Side-chain changes in a nanobody against maleamate amidohydrolase

The target was a maleamate amidohydrolase from Actinomycetota. The site was a surface formed by several helical stretches and an adjoining loop, with a mixture of charged, polar and hydrophobic side chains.

Target sequence: MHGPMSDTVILVIDMMNTYRHPDAETLIPHVEPIIDPLSRLVSEAHDRDDVELVYVNDNYGDFSAEFSDIVRSALDGERPDLVEPIVPQHGLRLMTKVRHSAFYATPLAYLLTQLKPDRLVLTGQVTEQCVLYTALDAYVRHFPVVIPRDGVAHIDPALGEAALQMMEQNMGAEIIAAADCLP

Starting nanobody (VHH) sequence: EVQLVESGGGVVQPGRSLRLSCAASGFSIKSHFMHWVRQAPGKGLEWIGNINSLGVKFYNPSLKSLVTISRDDSTNTLYLQMNSLRAEDTAIYYCARGILYGDTLEGLLESWGKGTLVTVSS

Predicted complex (target, then binder):
Amino acid sequence: MHGPMSDTVILVIDMMNTYRHPDAETLIPHVEPIIDPLSRLVSEAHDRDDVELVYVNDNYGDFSAEFSDIVRSALDGERPDLVEPIVPQHGLRLMTKVRHSAFYATPLAYLLTQLKPDRLVLTGQVTEQCVLYTALDAYVRHFPVVIPRDGVAHIDPALGEAALQMMEQNMGAEIIAAADCLP
Amino acid sequence: EVQLVESGGGVVQPGRSLRLSCAASGFSIKSHFMHWVRQAPGKGLEWIGNINSLGVKFYNPSLKSLVTISRDDSTNTLYLQMNSLRAEDTAIYYCARGILYGDTLEGLLESWGKGTLVTVSS
């Protein structure tokens, strides 16, 4: 069951978040509307054999943290209601990262070389930061990128919209709804 | 006090359907991840699926086609619909509250019911 299981890879980027950082109050209103679409997308992905779901999350400077510690901290944070609906389920691929690209210093590029997906769907936060920079890294590696507009969250609305335009125009990314990501 | 009480188990013939209920008290199921888990004779715990606080459902891929999870927030009750039952579905069925991630069921699910026995026998 190799070919169909490798058709699409979905990344969930930096969604295990305590929301204690300085930008949290500005970010949260933009995260709230993506949680339902994102929860439904990851549930559908979990049910599909041709989709791989990968969580990639900043360790927030704690190099001793396991991914489970990051999830637990997020659930103990300021907005567990934005974390709980999308916590990783059993058996998923989990990676920690340390900077603004999911590719930097992670095994993601190697994993994608093995899976050879036709599409790389980028979700999570922040649209004009980790999502944008991950999209660039995917683009230069020749992975076709898909961005669900209602599955990414920005801090600054103007920068978020500019990031979506750059991904679409300069990187050939497909900007669609989360409900349309898994045909 | 948190309580979970399963009901609806019994002896059923193969191919039939059965609906299990889990009545919750001491908390609102709308606000928590709720799970169904089963344990067949002589086997370990097997996760069936869950429903999150948004009503979004996740299923064990091996059981997805056979089960449906739902809840009624007004009666604070969780349901498991099982169809086309087979002998291997004979188990004690538990509902549980908590957040499940990683590789184990133990320690992550904070509240469990006492279970209801389902026996699939011809």

All structures and binding effects described here were computed, and none was observed in an experiment. Residues are numbered sequentially along each chain, without an antibody numbering scheme. Each variant was made from the best design so far, called the reference, and compared with it.

The first variant carried S31T in CDR1, which was predicted to leave binding about the same as in the starting design. Binder Ser31 had only grazed target Glu84, and threonine made no lasting contact, so the added methyl group apparently had nothing to engage. The starting design remained the reference.

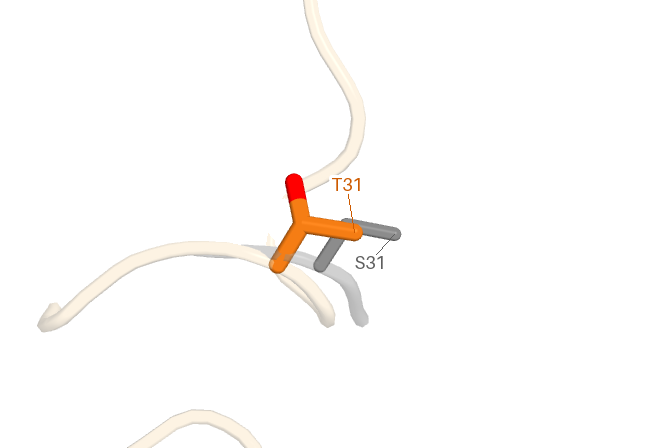
S31T, with the old side chain gray and the new one orange; target residues, blue in close-ups, are too distant to be drawn here. Here and below, any dashes link polar atoms that lie close in one sampled model; the text counts only contacts that most of the models share.

For I99D and Y101V together in CDR3, predicted binding was higher. Binder Ile99 had rested against target Leu75, Glu84 and Val87, whereas aspartate formed a salt bridge with target Arg72. Valine at 101 kept the tyrosine's packing on target Ser68 and Val71 but gave up its hydrogen bonds to the Ser68 backbone and Arg72. Elsewhere, binder Leu100 gained contact with target Val87, and binder Pro61 left target His46. The charge pairing or a better-seated loop may have helped, but neither change could be credited alone. Both were carried into the new reference.

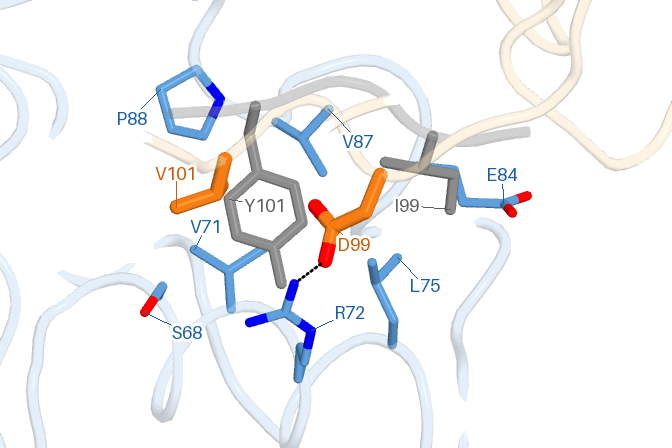
I99D and Y101V with target Ser68, Val71, Arg72, Leu75, Glu84, Val87 and Pro88.

Variant G102H, in CDR3, gave a predicted loss of affinity. Glycine had lightly touched target His90, and histidine only brushed target Arg72 and His90, while the salt bridge from binder Asp99 to Arg72 disappeared. A bulky residue in place of flexible glycine may have disturbed the loop without adding a firm contact. Glycine was retained.

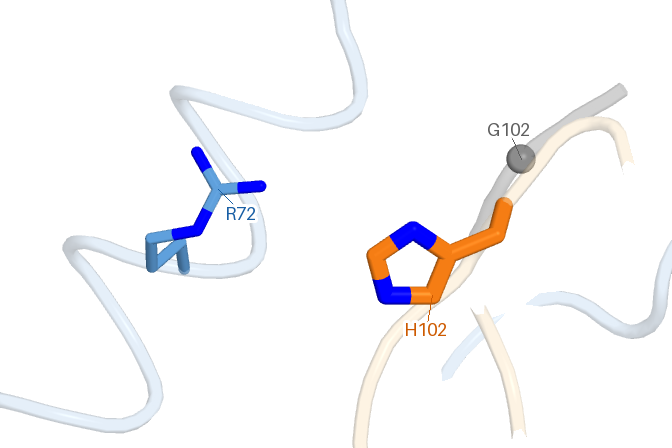
G102H with target Arg72.

Against the reference, L109F in CDR3 was predicted to leave binding essentially unchanged. Neither leucine nor phenylalanine held a steady contact with the target. The salt bridge between binder Asp99 and target Arg72 was lost here too, without evident cost, which suggested that its loss alone did not explain the G102H result. The change was set aside.

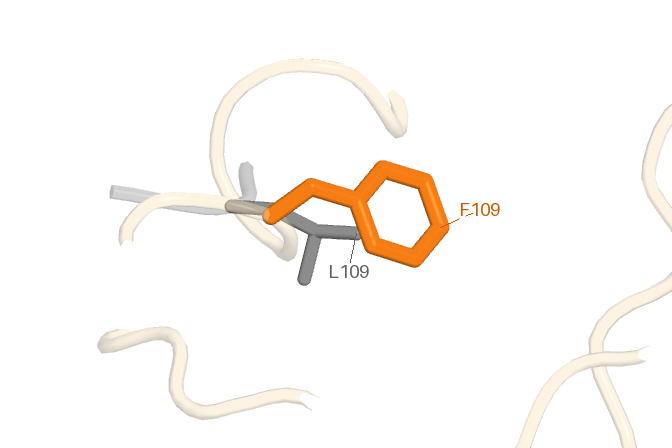
L109F, with no target residue near enough to be drawn.

For N52D with V56A, both in CDR2, predicted binding was far lower. Binder Asn52 had hydrogen-bonded to target Ser39 and the backbone of target Pro85, also packing on that proline, and binder Val56 had lain against target Ser39 and Arg40. The variant could not be placed reliably on the target, so its contacts were unknown. Aspartate lacks the amide hydrogens that a backbone carbonyl can accept and would bring negative charge near target Asp36 and Glu84, while alanine offers less packing surface. Either change could have been responsible, and neither was kept.

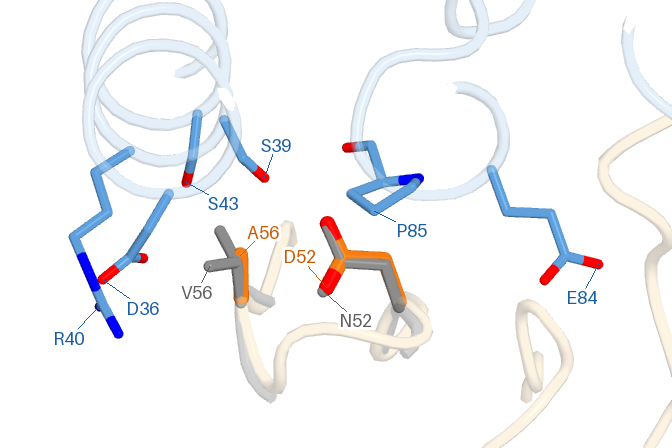
N52D and V56A, laid onto the earlier design's pose, with target Asp36, Ser39, Arg40, Ser43, Glu84 and Pro85.

The CDR2 variant L54V showed a loss in predicted affinity. Leucine had reached target Ile35, Asp36 and Pro85, but valine reached only Pro85. Both side chains are hydrophobic, so the likely difference was length, with valine too short to span the gap between the helix and the proline. Leucine stayed.

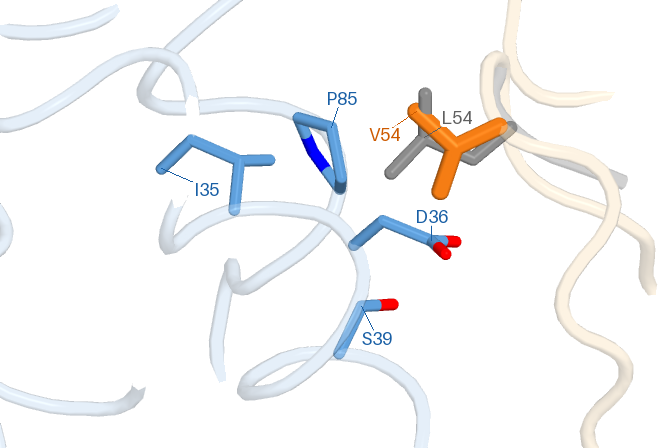
L54V with target Ile35, Asp36, Ser39 and Pro85.

Compared with the reference, F33L in CDR1 was predicted to make a better binder. Phenylalanine had packed against target Glu84 and Val87. Leucine lost the Val87 contact but stayed against Glu84, and its backbone now formed a hydrogen bond to that residue. The smaller side chain may have let the main chain settle closer to the glutamate. This variant became the reference.

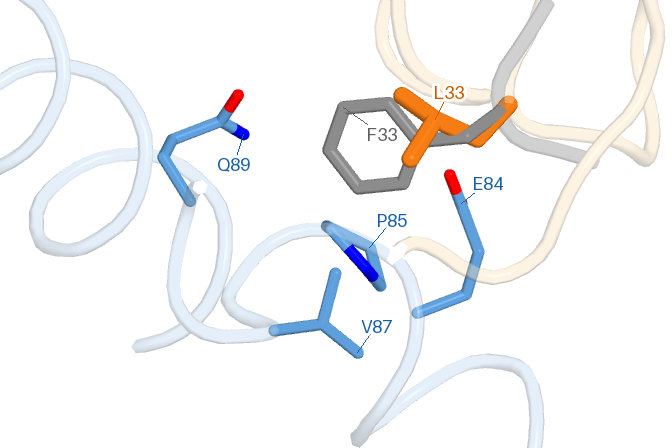
F33L with target Glu84, Pro85, Val87 and Gln89.

For V56Y in CDR2, computed binding to the target was higher. Valine had covered only target Ser39 and Arg40. Tyrosine extended that packing to target Asp36 and Ser43 and hydrogen-bonded to Asp36. These residues lie on successive turns of one helix face, which plausibly suited a long, flat ring with a polar tip. The change joined I99D, Y101V and F33L in the reference.

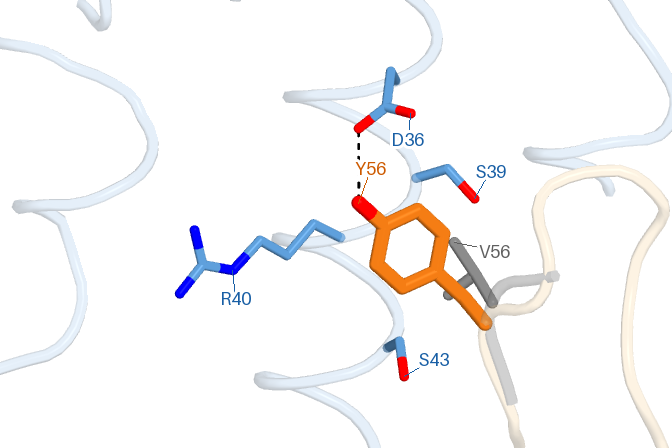
V56Y with target Asp36, Ser39, Arg40 and Ser43.

The variant combining S53T and Y56N in CDR2 gave a large predicted loss of affinity. Threonine at 53 preserved the serine's backbone and side-chain hydrogen bonds to target Glu84 and added packing there, but binder Leu33 lost both its bond and its packing with that glutamate. Asparagine at 56 bonded to target Ser39 and touched Ser39, Arg40 and Ser43, yet no longer reached Asp36. Crowding around the glutamate and poorer coverage of the helix were both possible causes, and this variant could not separate them. Both changes were dropped.

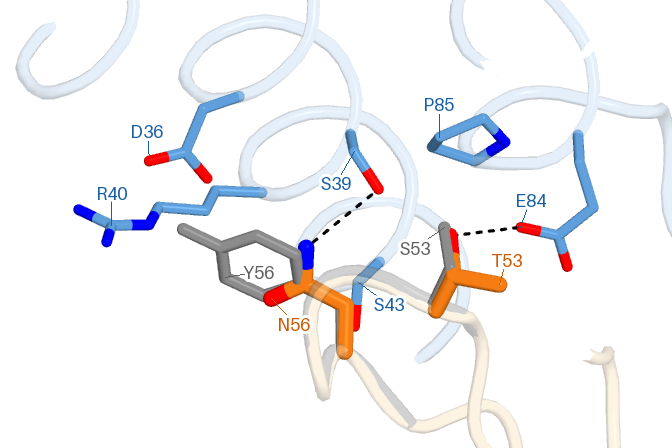
S53T and Y56N with target Asp36, Ser39, Arg40, Ser43, Glu84 and Pro85.

Against the reference, Y56F was predicted to make a poorer binder. Phenylalanine still lay across target Asp36, Ser39, Arg40 and Ser43, but had no hydroxyl to bond with Asp36. In CDR3, binder Leu100 also lost contact with target Gln89, and binder Val101 with target Ser68. Since the ring's packing survived, the simplest inference was that the hydrogen bond contributed something of its own. Tyrosine was retained.

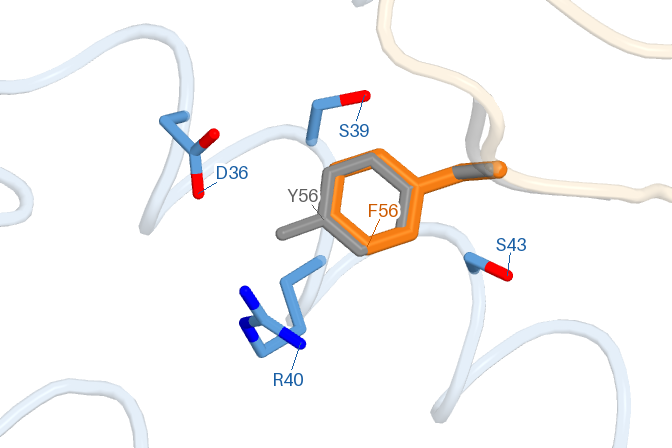
Y56F with target Asp36, Ser39, Arg40 and Ser43.

For V101S in CDR3, predicted binding held about steady. In the current reference, valine sat against target Ser68, Val71 and Arg72, whereas serine touched target Pro88 instead. Trading those helix contacts for a loop contact had little apparent cost, suggesting that this position did not depend on hydrophobic packing. The reference kept valine.

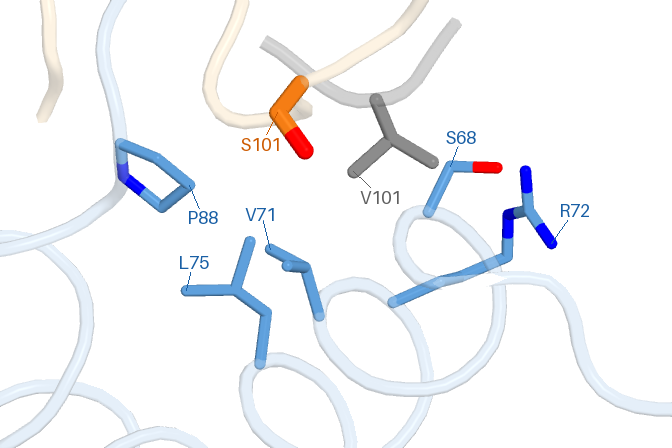
V101S with target Ser68, Val71, Arg72, Leu75 and Pro88.

Variant Y56S brought a steep fall in predicted affinity. No trustworthy bound arrangement emerged, so the serine's contacts could not be read. Serine has a hydroxyl, but was presumably much too short to reproduce the tyrosine's bond to target Asp36 or its coverage of the helix through target Ser43. The change was discarded.

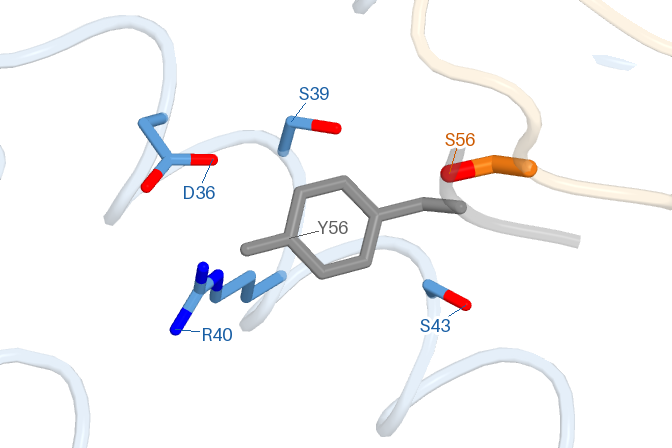
Y56S with target Asp36, Ser39, Arg40 and Ser43.

Relative to the reference, K57T in CDR2 was predicted to leave binding much as it was. Lysine and threonine both bonded to target Ser43 through their backbone, which probably explained why the side chain mattered little. Backbone bonds from binder Leu33 to target Glu84 and from binder Tyr59 to target His46 dropped out without a clear penalty, a reason for caution in attributing the F33L gain to its new bond alone. Lysine stayed.

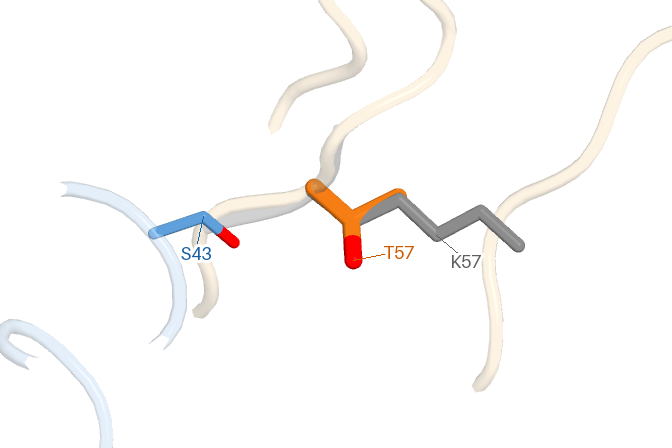
K57T with target Ser43.

For Y56Q, modelled binding was far lower. Glutamine bonded to the backbone of target Ser39 and touched Ser39 and Ser43, but lacked the tyrosine's contacts with target Asp36 and Arg40. Its neighbours were affected as well: binder Asn52 lost its bond to target Ser39 and its packing on target Pro85, and binder Leu54 left target Ile35. A flexible amide seemed unable to seat CDR2 as the ring had, and the reference was unchanged.

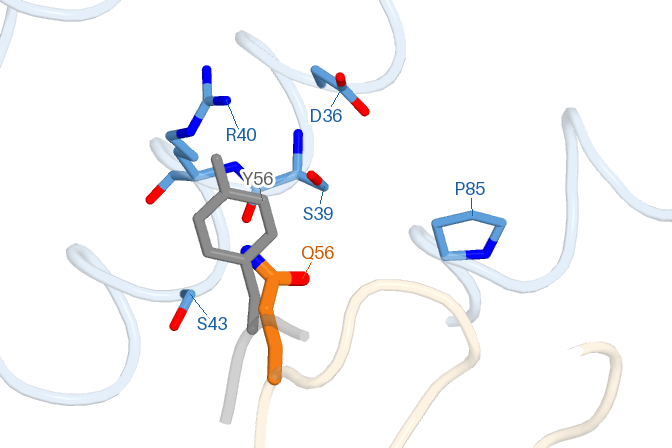
Y56Q with target Asp36, Ser39, Arg40, Ser43 and Pro85.

Variant F58T, in CDR2, produced a large loss of predicted affinity. Phenylalanine had bridged target Val42, Ser43 and His46 on the helix and Gln89 in the loop, and threonine kept only His46 and Gln89. Binder Tyr56 also lost contact with target Ser43, binder Tyr59 its backbone bond to target His46, and binder Asp99 its packing on target Leu75. The ring probably filled a partly hydrophobic space that a small polar residue could not. Phenylalanine was kept.

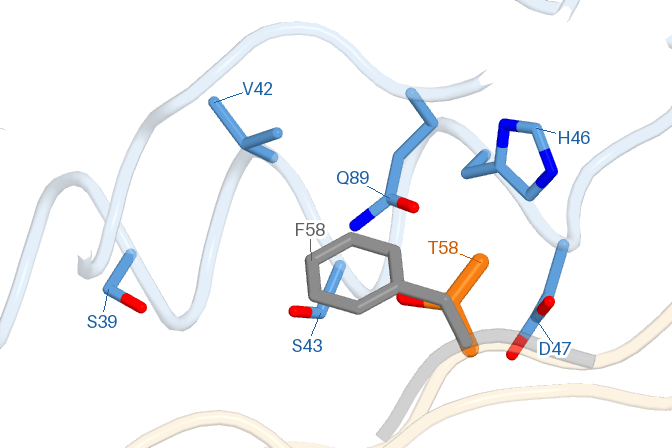
F58T with target Ser39, Val42, Ser43, His46, Asp47 and Gln89.

Against the reference, Y56V with D99I, both returns to starting residues, was predicted to make a poorer binder. Valine at 56 again reached only target Ser39 and Arg40, with no bond to Asp36. Binder Asp99, which in this reference lay against target Leu75 without a salt bridge, gave way to an isoleucine touching target Leu75 and Val87. Binder Gly102 gained a backbone bond to target His90, and binder Leu100 left target Gln89. Removing the tyrosine could have accounted for the decline, so the effect of position 99 remained unresolved. Neither change was adopted.

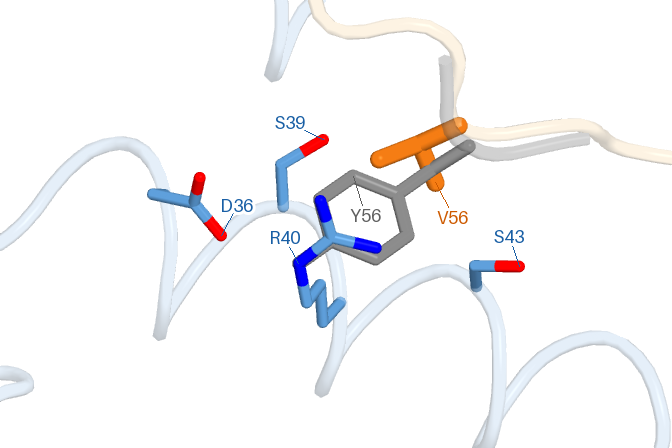
Y56V with target Asp36, Ser39, Arg40 and Ser43.

For D103S in CDR3, predicted binding was roughly level. Aspartate had made a backbone hydrogen bond to target His90, and serine had no stable contact. Binder Val101 picked up target Pro88, while binder Leu100 lost target Gln89. The bond was either of little value or offset by the loop's adjustment. The change was not carried forward.

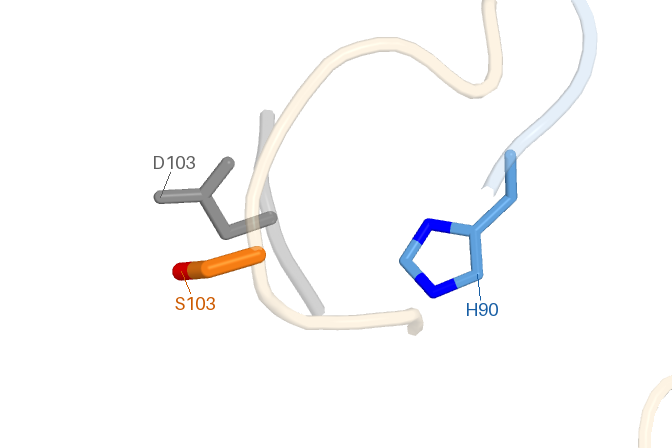
D103S with target His90.

The best design overall was the reference carrying F33L, V56Y, I99D and Y101V. It was predicted to bind far better than the starting nanobody, and its interface was modelled with confidence.

Final sequence: EVQLVESGGGVVQPGRSLRLSCAASGFSIKSHLMHWVRQAPGKGLEWIGNINSLGYKFYNPSLKSLVTISRDDSTNTLYLQMNSLRAEDTAIYYCARGDLVGDTLEGLLESWGKGTLVTVSS

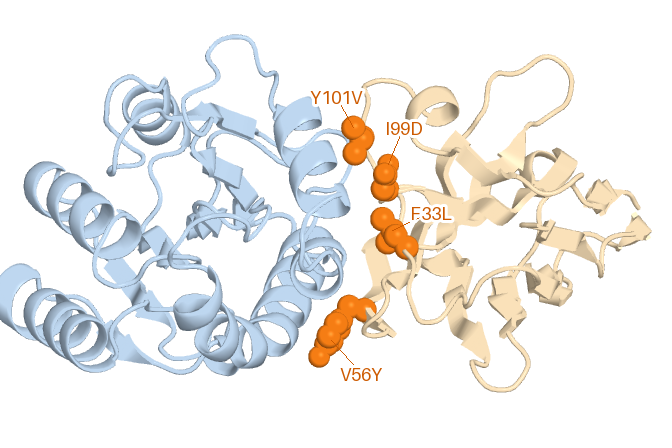
The whole final complex, with the target pale blue, the binder pale orange and the side chains that differ from the start shown as orange spheres.

Taken together, the predictions favored a binder whose CDR2 closely covered the target helix from Ile35 to His46. Binder position 56 did best with tyrosine, whose ring lay along the helix and whose hydroxyl met target Asp36. Position 58 favored the bulk of phenylalanine between target Val42, His46 and Gln89, and position 54 a hydrophobic side chain with the reach of leucine. Binder Asn52 linked target Ser39 and Pro85 and appeared worth preserving, although it was never changed alone. In CDR1, leucine was favored over phenylalanine at position 33, beside target Glu84.

In CDR3, the predictions favored Asp99 and Val101 as a pair over the starting residues, without establishing a need for the salt bridge. Binder positions 31, 57, 101, 103 and 109 each tolerated the single change tried. The changes to avoid, by these predictions, were shortening the side chain at 54 or 58, removing the ring or hydroxyl at 56, combining an acid at 52 with alanine at 56, and putting a bulky histidine in place of binder Gly102.